Side-chain substitutions in a minibinder for a DUF2442 protein

The target is a DUF2442 domain-containing protein from Aquificales.

Target sequence: MIIIEHDDHFEIGFEEFTPQNEINFSIAPLGEDYRILIFDDKQITVPYQFIKELYKKPLIKLFTYVKLEENGMIVGHPIADIEVDRNAVWKVL

Starting minibinder sequence: LGLVLLELRVDNRKILVPVDLSGAESDEEIKRRIEEQLRYDYKIKDVIVKDIKRDGNIYRMFIFMGGKTFDASFEDLQ

All structures and binding effects described here are predicted by a model, not measured in experiments.

The first candidate puts Leu5→Tyr into the binder's first strand, and the modelled interaction gets much weaker than for the starting design, our initial baseline. Leucine rests against target Pro47 and Phe50. Tyrosine keeps Pro47 but leaves Phe50, reaching target Met1, Ile3 and Val46 and hydrogen bonding to the Thr45 backbone. Meanwhile, binder Lys14 and Pro18 lose their packing against target Glu5 and Ile44, respectively. The larger ring may make its new contacts at the expense of the neighbouring strand's fit.

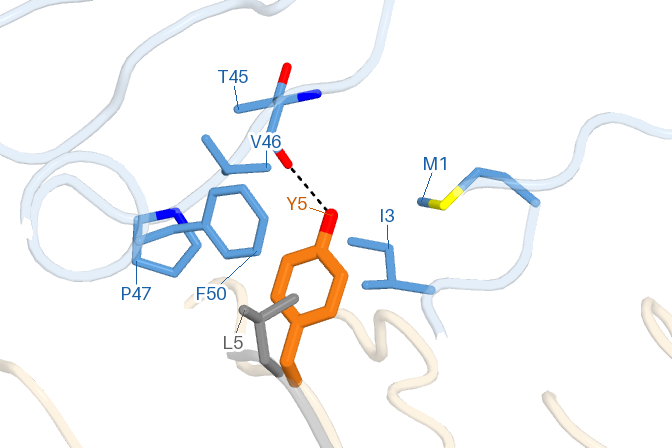
Leu5→Tyr, with the old side chain in gray, the new one in orange, and target Met1, Ile3, Thr45, Val46, Pro47 and Phe50 in blue. Only one of the repeated predictions is pictured each time, with dashes for its possible hydrogen bonds; some don't hold up in repeat predictions, and the text doesn't count them.

Leu5→Gln, at the same site, is expected to hurt badly. The model cannot place this binder reliably, so there are no new contacts to interpret. Glutamine is near leucine in size, which suggests that its polar amide is a poor partner for the nonpolar rings of target Pro47 and Phe50.

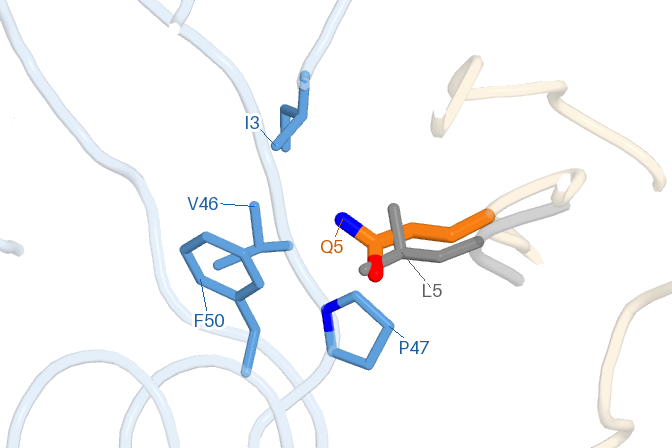
Leu5→Gln beside target Ile3, Val46, Pro47 and Phe50.

With Leu16→Val in its second strand, the binder is far less likely to bind, by the model. Leu16 pairs backbone to backbone with target Ile3, as strands do in a sheet, and also packs against it. With valine, no dependable arrangement emerges. Valine generally suits strands, so its shorter reach is a more plausible problem than its backbone preference.

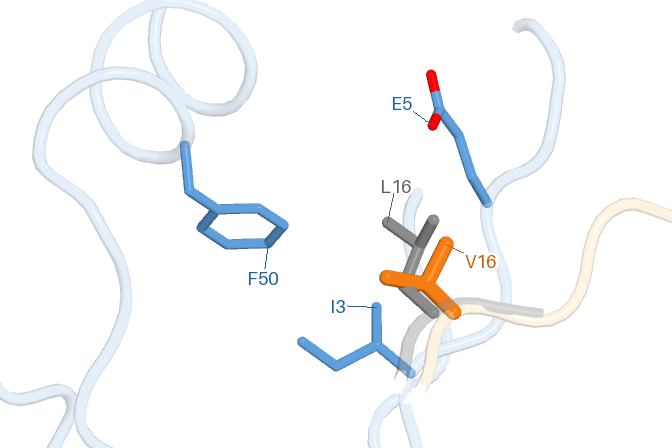
Leu16→Val near target Ile3, Glu5 and Phe50.

The next candidate carries Leu5→Ala, and the modelled interaction weakens sharply. Its position on the target is uncertain. Alanine is nonpolar, but a lone methyl group probably cannot fill the space that leucine occupies against target Pro47 and Phe50.

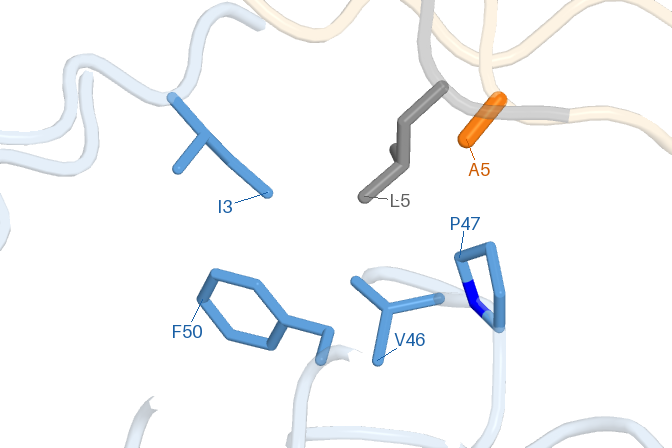
Leu5→Ala with target Ile3, Val46, Pro47 and Phe50.

Leu5→Glu makes binding much less likely in the model. No trustworthy complex is predicted. Taking leucine's place against target Pro47 and Phe50 would mean stripping water from a negative charge with nothing to compensate, a likely source of the penalty.

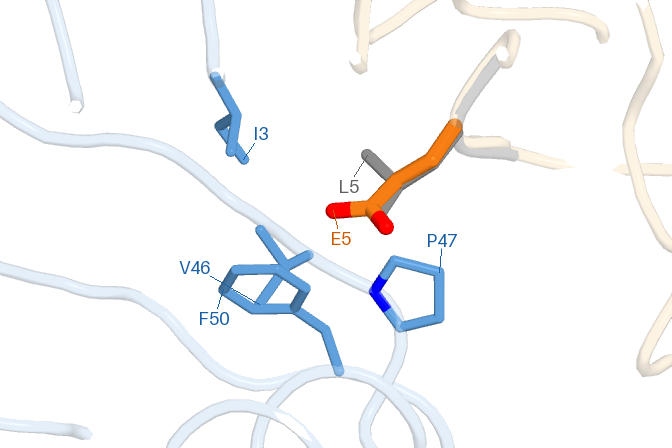
Leu5→Glu laid onto the baseline's pose, with target Ile3, Val46, Pro47 and Phe50.

On the second strand, Lys14→Leu is expected to hurt. Both residues make a backbone hydrogen bond with target Glu5 and lie against it, so the contacts do not explain the difference. A positive lysine may simply be a better neighbour for an acidic side chain.

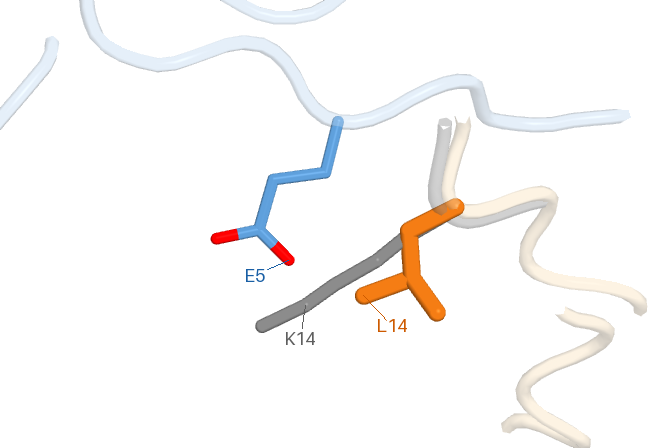
Lys14→Leu next to target Glu5.

Under Leu16→Trp, the modelled interaction becomes much weaker. Tryptophan retains leucine's backbone bond and packing with target Ile3 and extends to target Glu5, Phe10 and Phe50, while binder Lys14 gains a salt bridge to Glu5. These apparent gains do not account for the outcome. Taken with valine, the result suggests a site sized for leucine, where a bulky ring can touch more without fitting better.

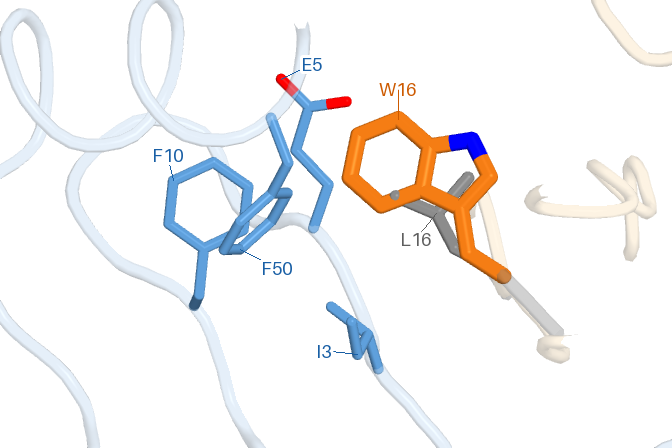
Leu16→Trp among target Ile3, Glu5, Phe10 and Phe50.

Back on the first strand, Leu5→His is expected to hurt greatly. The model settles on no reliable binding geometry. Histidine's flat, polar ring presumably cannot reproduce the fit of a branched hydrocarbon against target Pro47 and Phe50.

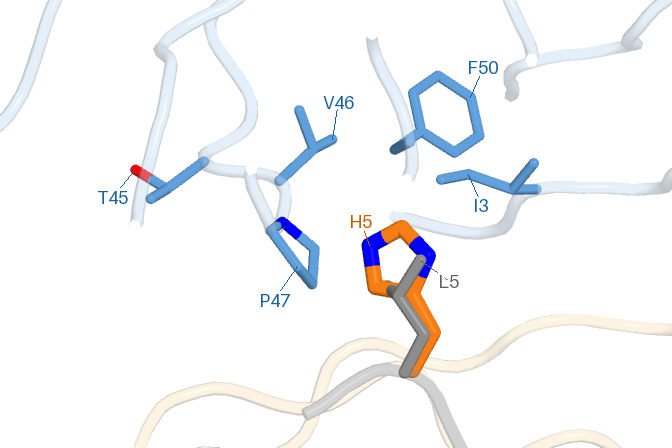
Leu5→His with target Ile3, Thr45, Val46, Pro47 and Phe50.

Gly2→Ile, near the start of the first strand, strengthens the modelled interaction and becomes the baseline. Like glycine, isoleucine only grazes target Tyr34. The gain appears next door, where binder Leu1 now packs against Tyr34 and forms a backbone hydrogen bond to it. Replacing flexible glycine with a strand-favoring residue may steady this end of the chain, helping a neighbour make contact.

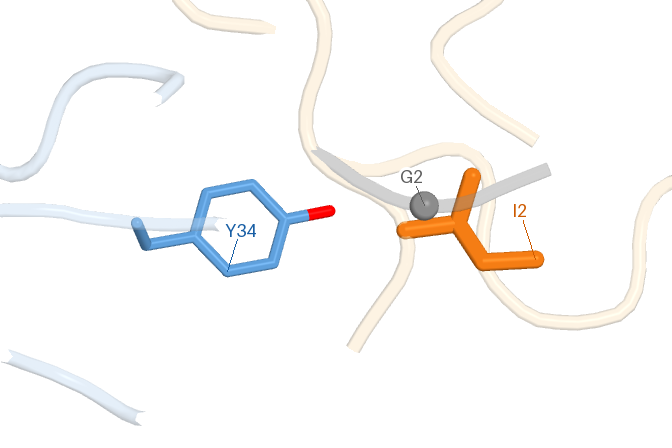
Gly2→Ile near target Tyr34.

Adding Leu3→Gln to that strand leaves the design far less likely to bind, by the model. The backbone hydrogen bond to target Tyr34 survives, but leucine's packing against Tyr34 and Thr45 disappears, and binder Leu5 parts from target Phe50. Binder Glu7 also moves away from the like-charged target Glu5, evidently too little relief to compensate. Hydrophobic contact at position 3 seems to help seat the whole strand.

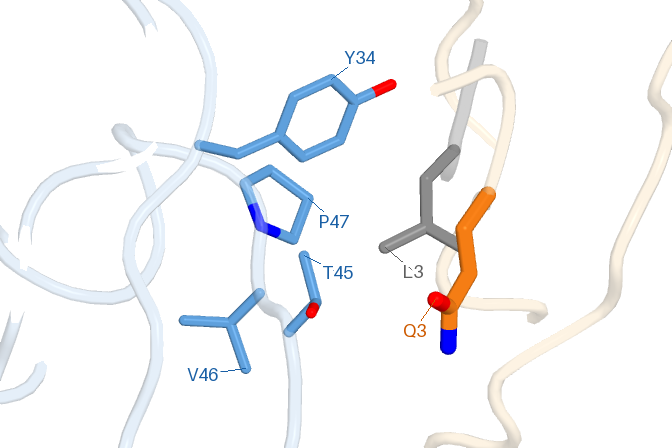
Leu3→Gln beside target Tyr34, Thr45, Val46 and Pro47.

Val17→Leu, in the second strand, is expected to help, and it joins Ile2 in the baseline. Valine has no consistent contact with the target, whereas leucine reaches target Ile2 and Leu68. The longer side chain probably covers more of a hydrophobic patch that binder Tyr42 already uses, without bringing in a polar group that would need a partner.

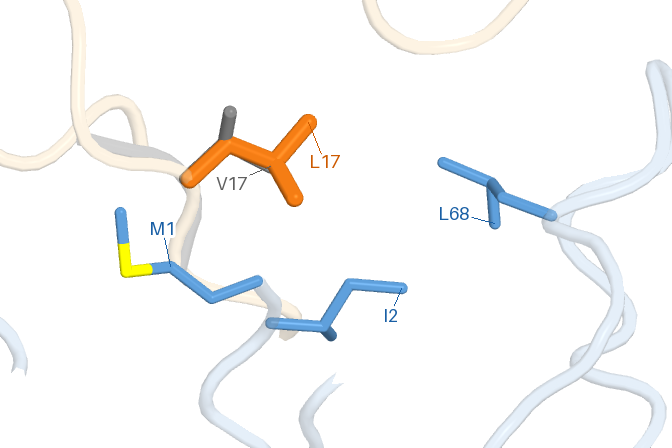
Val17→Leu with target Met1, Ile2 and Leu68.

One residue along, Pro18→Arg greatly weakens the modelled interaction. In the current baseline, proline nestles against target Met1 and Ile44, and arginine keeps only Met1. Binder Tyr42 loses target Leu68, although binder Lys45 gains a backbone hydrogen bond to target Glu70. These scattered changes suggest that the binder shifts when a long, charged chain replaces a compact ring on a nonpolar surface.

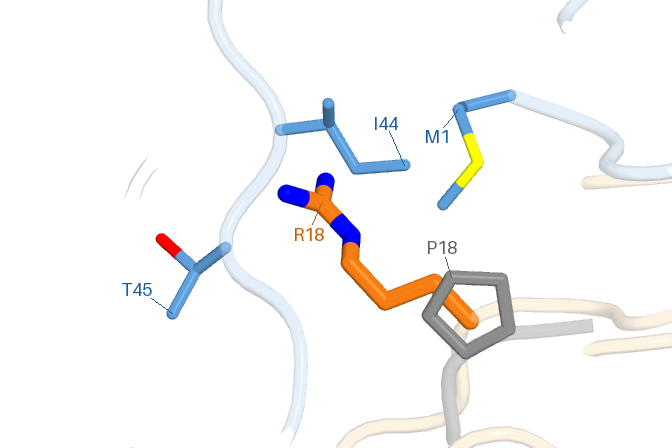
Pro18→Arg near target Met1, Ile44 and Thr45.

With Leu1→Met at its amino terminus, the binder is more likely to bind, by the model, and the substitution is carried forward. In the baseline it replaces, Leu1 has the backbone hydrogen bond to target Tyr34 but no longer packs against it. Methionine does both, perhaps because its flexible, sulfur-containing chain adapts well to an aromatic ring. Farther away, binder Met65 gains contact with target Glu70, and binder Arg13 loses a hydrogen bond to the target Gly72 backbone, so the effect may not be purely local.

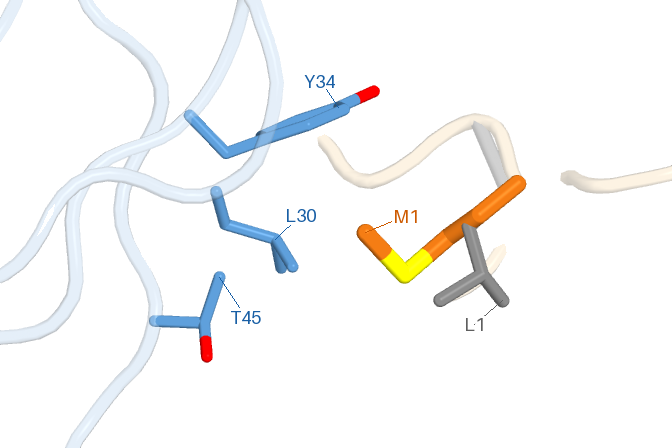
Binder Leu1→Met with target Leu30, Tyr34 and Thr45.

Leu5→Arg, in the first strand, is expected to hurt severely. Leucine now lies against target Ile3, Pro47 and Phe50, while the arginine candidate has no reliable placement. As with glutamate, the likely difficulty is holding a charge against a hydrophobic surface, whatever its sign.

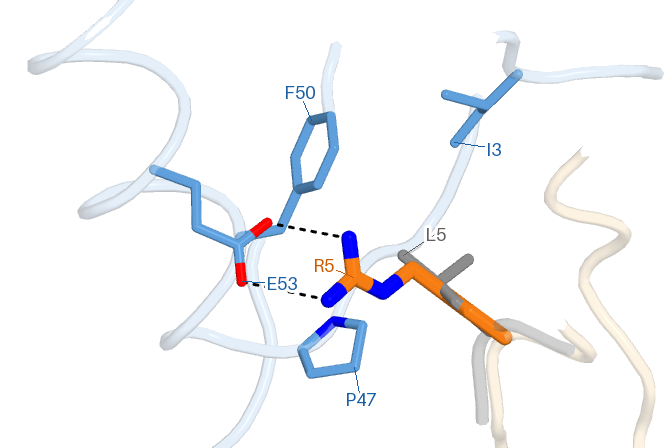
Leu5→Arg beside target Ile3, Pro47, Phe50 and Glu53.

In a binder loop, Gly66→His makes the modelled interaction weaker. Histidine packs against target Glu70, which glycine only brushes. However, binder Leu5 loses target Ile3, and binder Glu7 draws away from target Glu5. The added bulk, or the loss of glycine's backbone freedom, may disturb how the first strand sits.

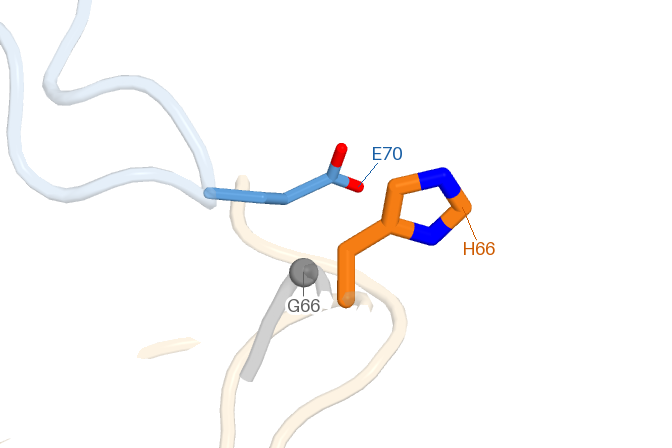
Gly66→His next to target Glu70.

The candidate with Leu3→Tyr in the first strand is less likely to bind, by the model. Tyrosine preserves the backbone bond to target Tyr34 and the packing against Tyr34 and Thr45. It loses the contact that leucine now makes with target Pro47, and binder Met1 stops packing against Tyr34. The ring appears to replace more of leucine's packing than glutamine does, but still fits imperfectly.

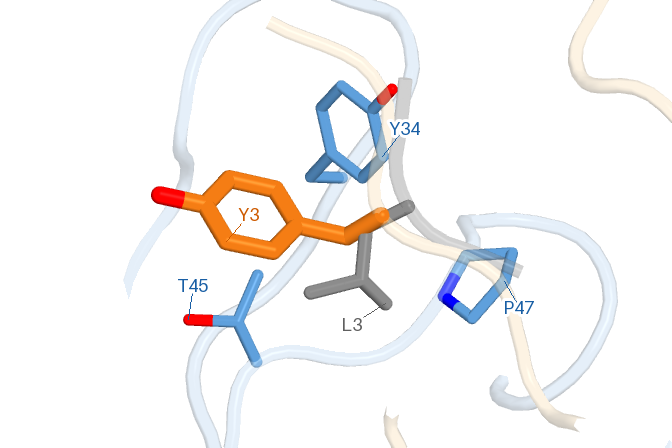
Leu3→Tyr with target Tyr34, Thr45 and Pro47.

The best design overall carries Leu1→Met/Gly2→Ile/Val17→Leu. Its modelled interaction is much stronger than the starting design's, and its interface is predicted with confidence.

Final sequence: MILVLLELRVDNRKILLPVDLSGAESDEEIKRRIEEQLRYDYKIKDVIVKDIKRDGNIYRMFIFMGGKTFDASFEDLQ

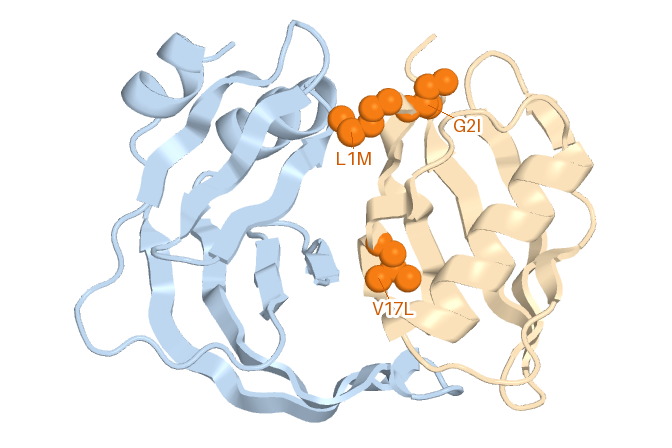
The whole final complex, with the target in pale blue, the binder in pale orange and the side chains of Leu1→Met/Gly2→Ile/Val17→Leu as orange spheres.

For this target, the predictions favor strand pairing supported by closely fitted hydrophobic side chains. Binder Lys14 and Leu16 pair with the backbone of target Glu5 and Ile3, with lysine preferred over leucine beside the glutamate. Leucine is the best residue tried at binder position 3, against target Tyr34, Thr45 and Pro47; at position 5, against Ile3, Pro47 and Phe50; at position 16, against Ile3 and Phe50; and at position 17, against Ile2 and Leu68. Compact Pro18 suits target Met1 and Ile44. At the binder's tip, the model favors methionine against target Tyr34, followed by a strand-forming isoleucine. Binder Tyr42 and Ile44 also cover target Leu68, though their preferences are untested.

The predictions argue against polar or charged replacements at binder positions 3, 5 and 18, aromatic rings at 3, 5 and 16, shorter side chains at 5 and 16, and histidine in place of the loop's Gly66. They favor keeping the central leucines and extending nonpolar contact around them, in ways that leave the existing fit intact.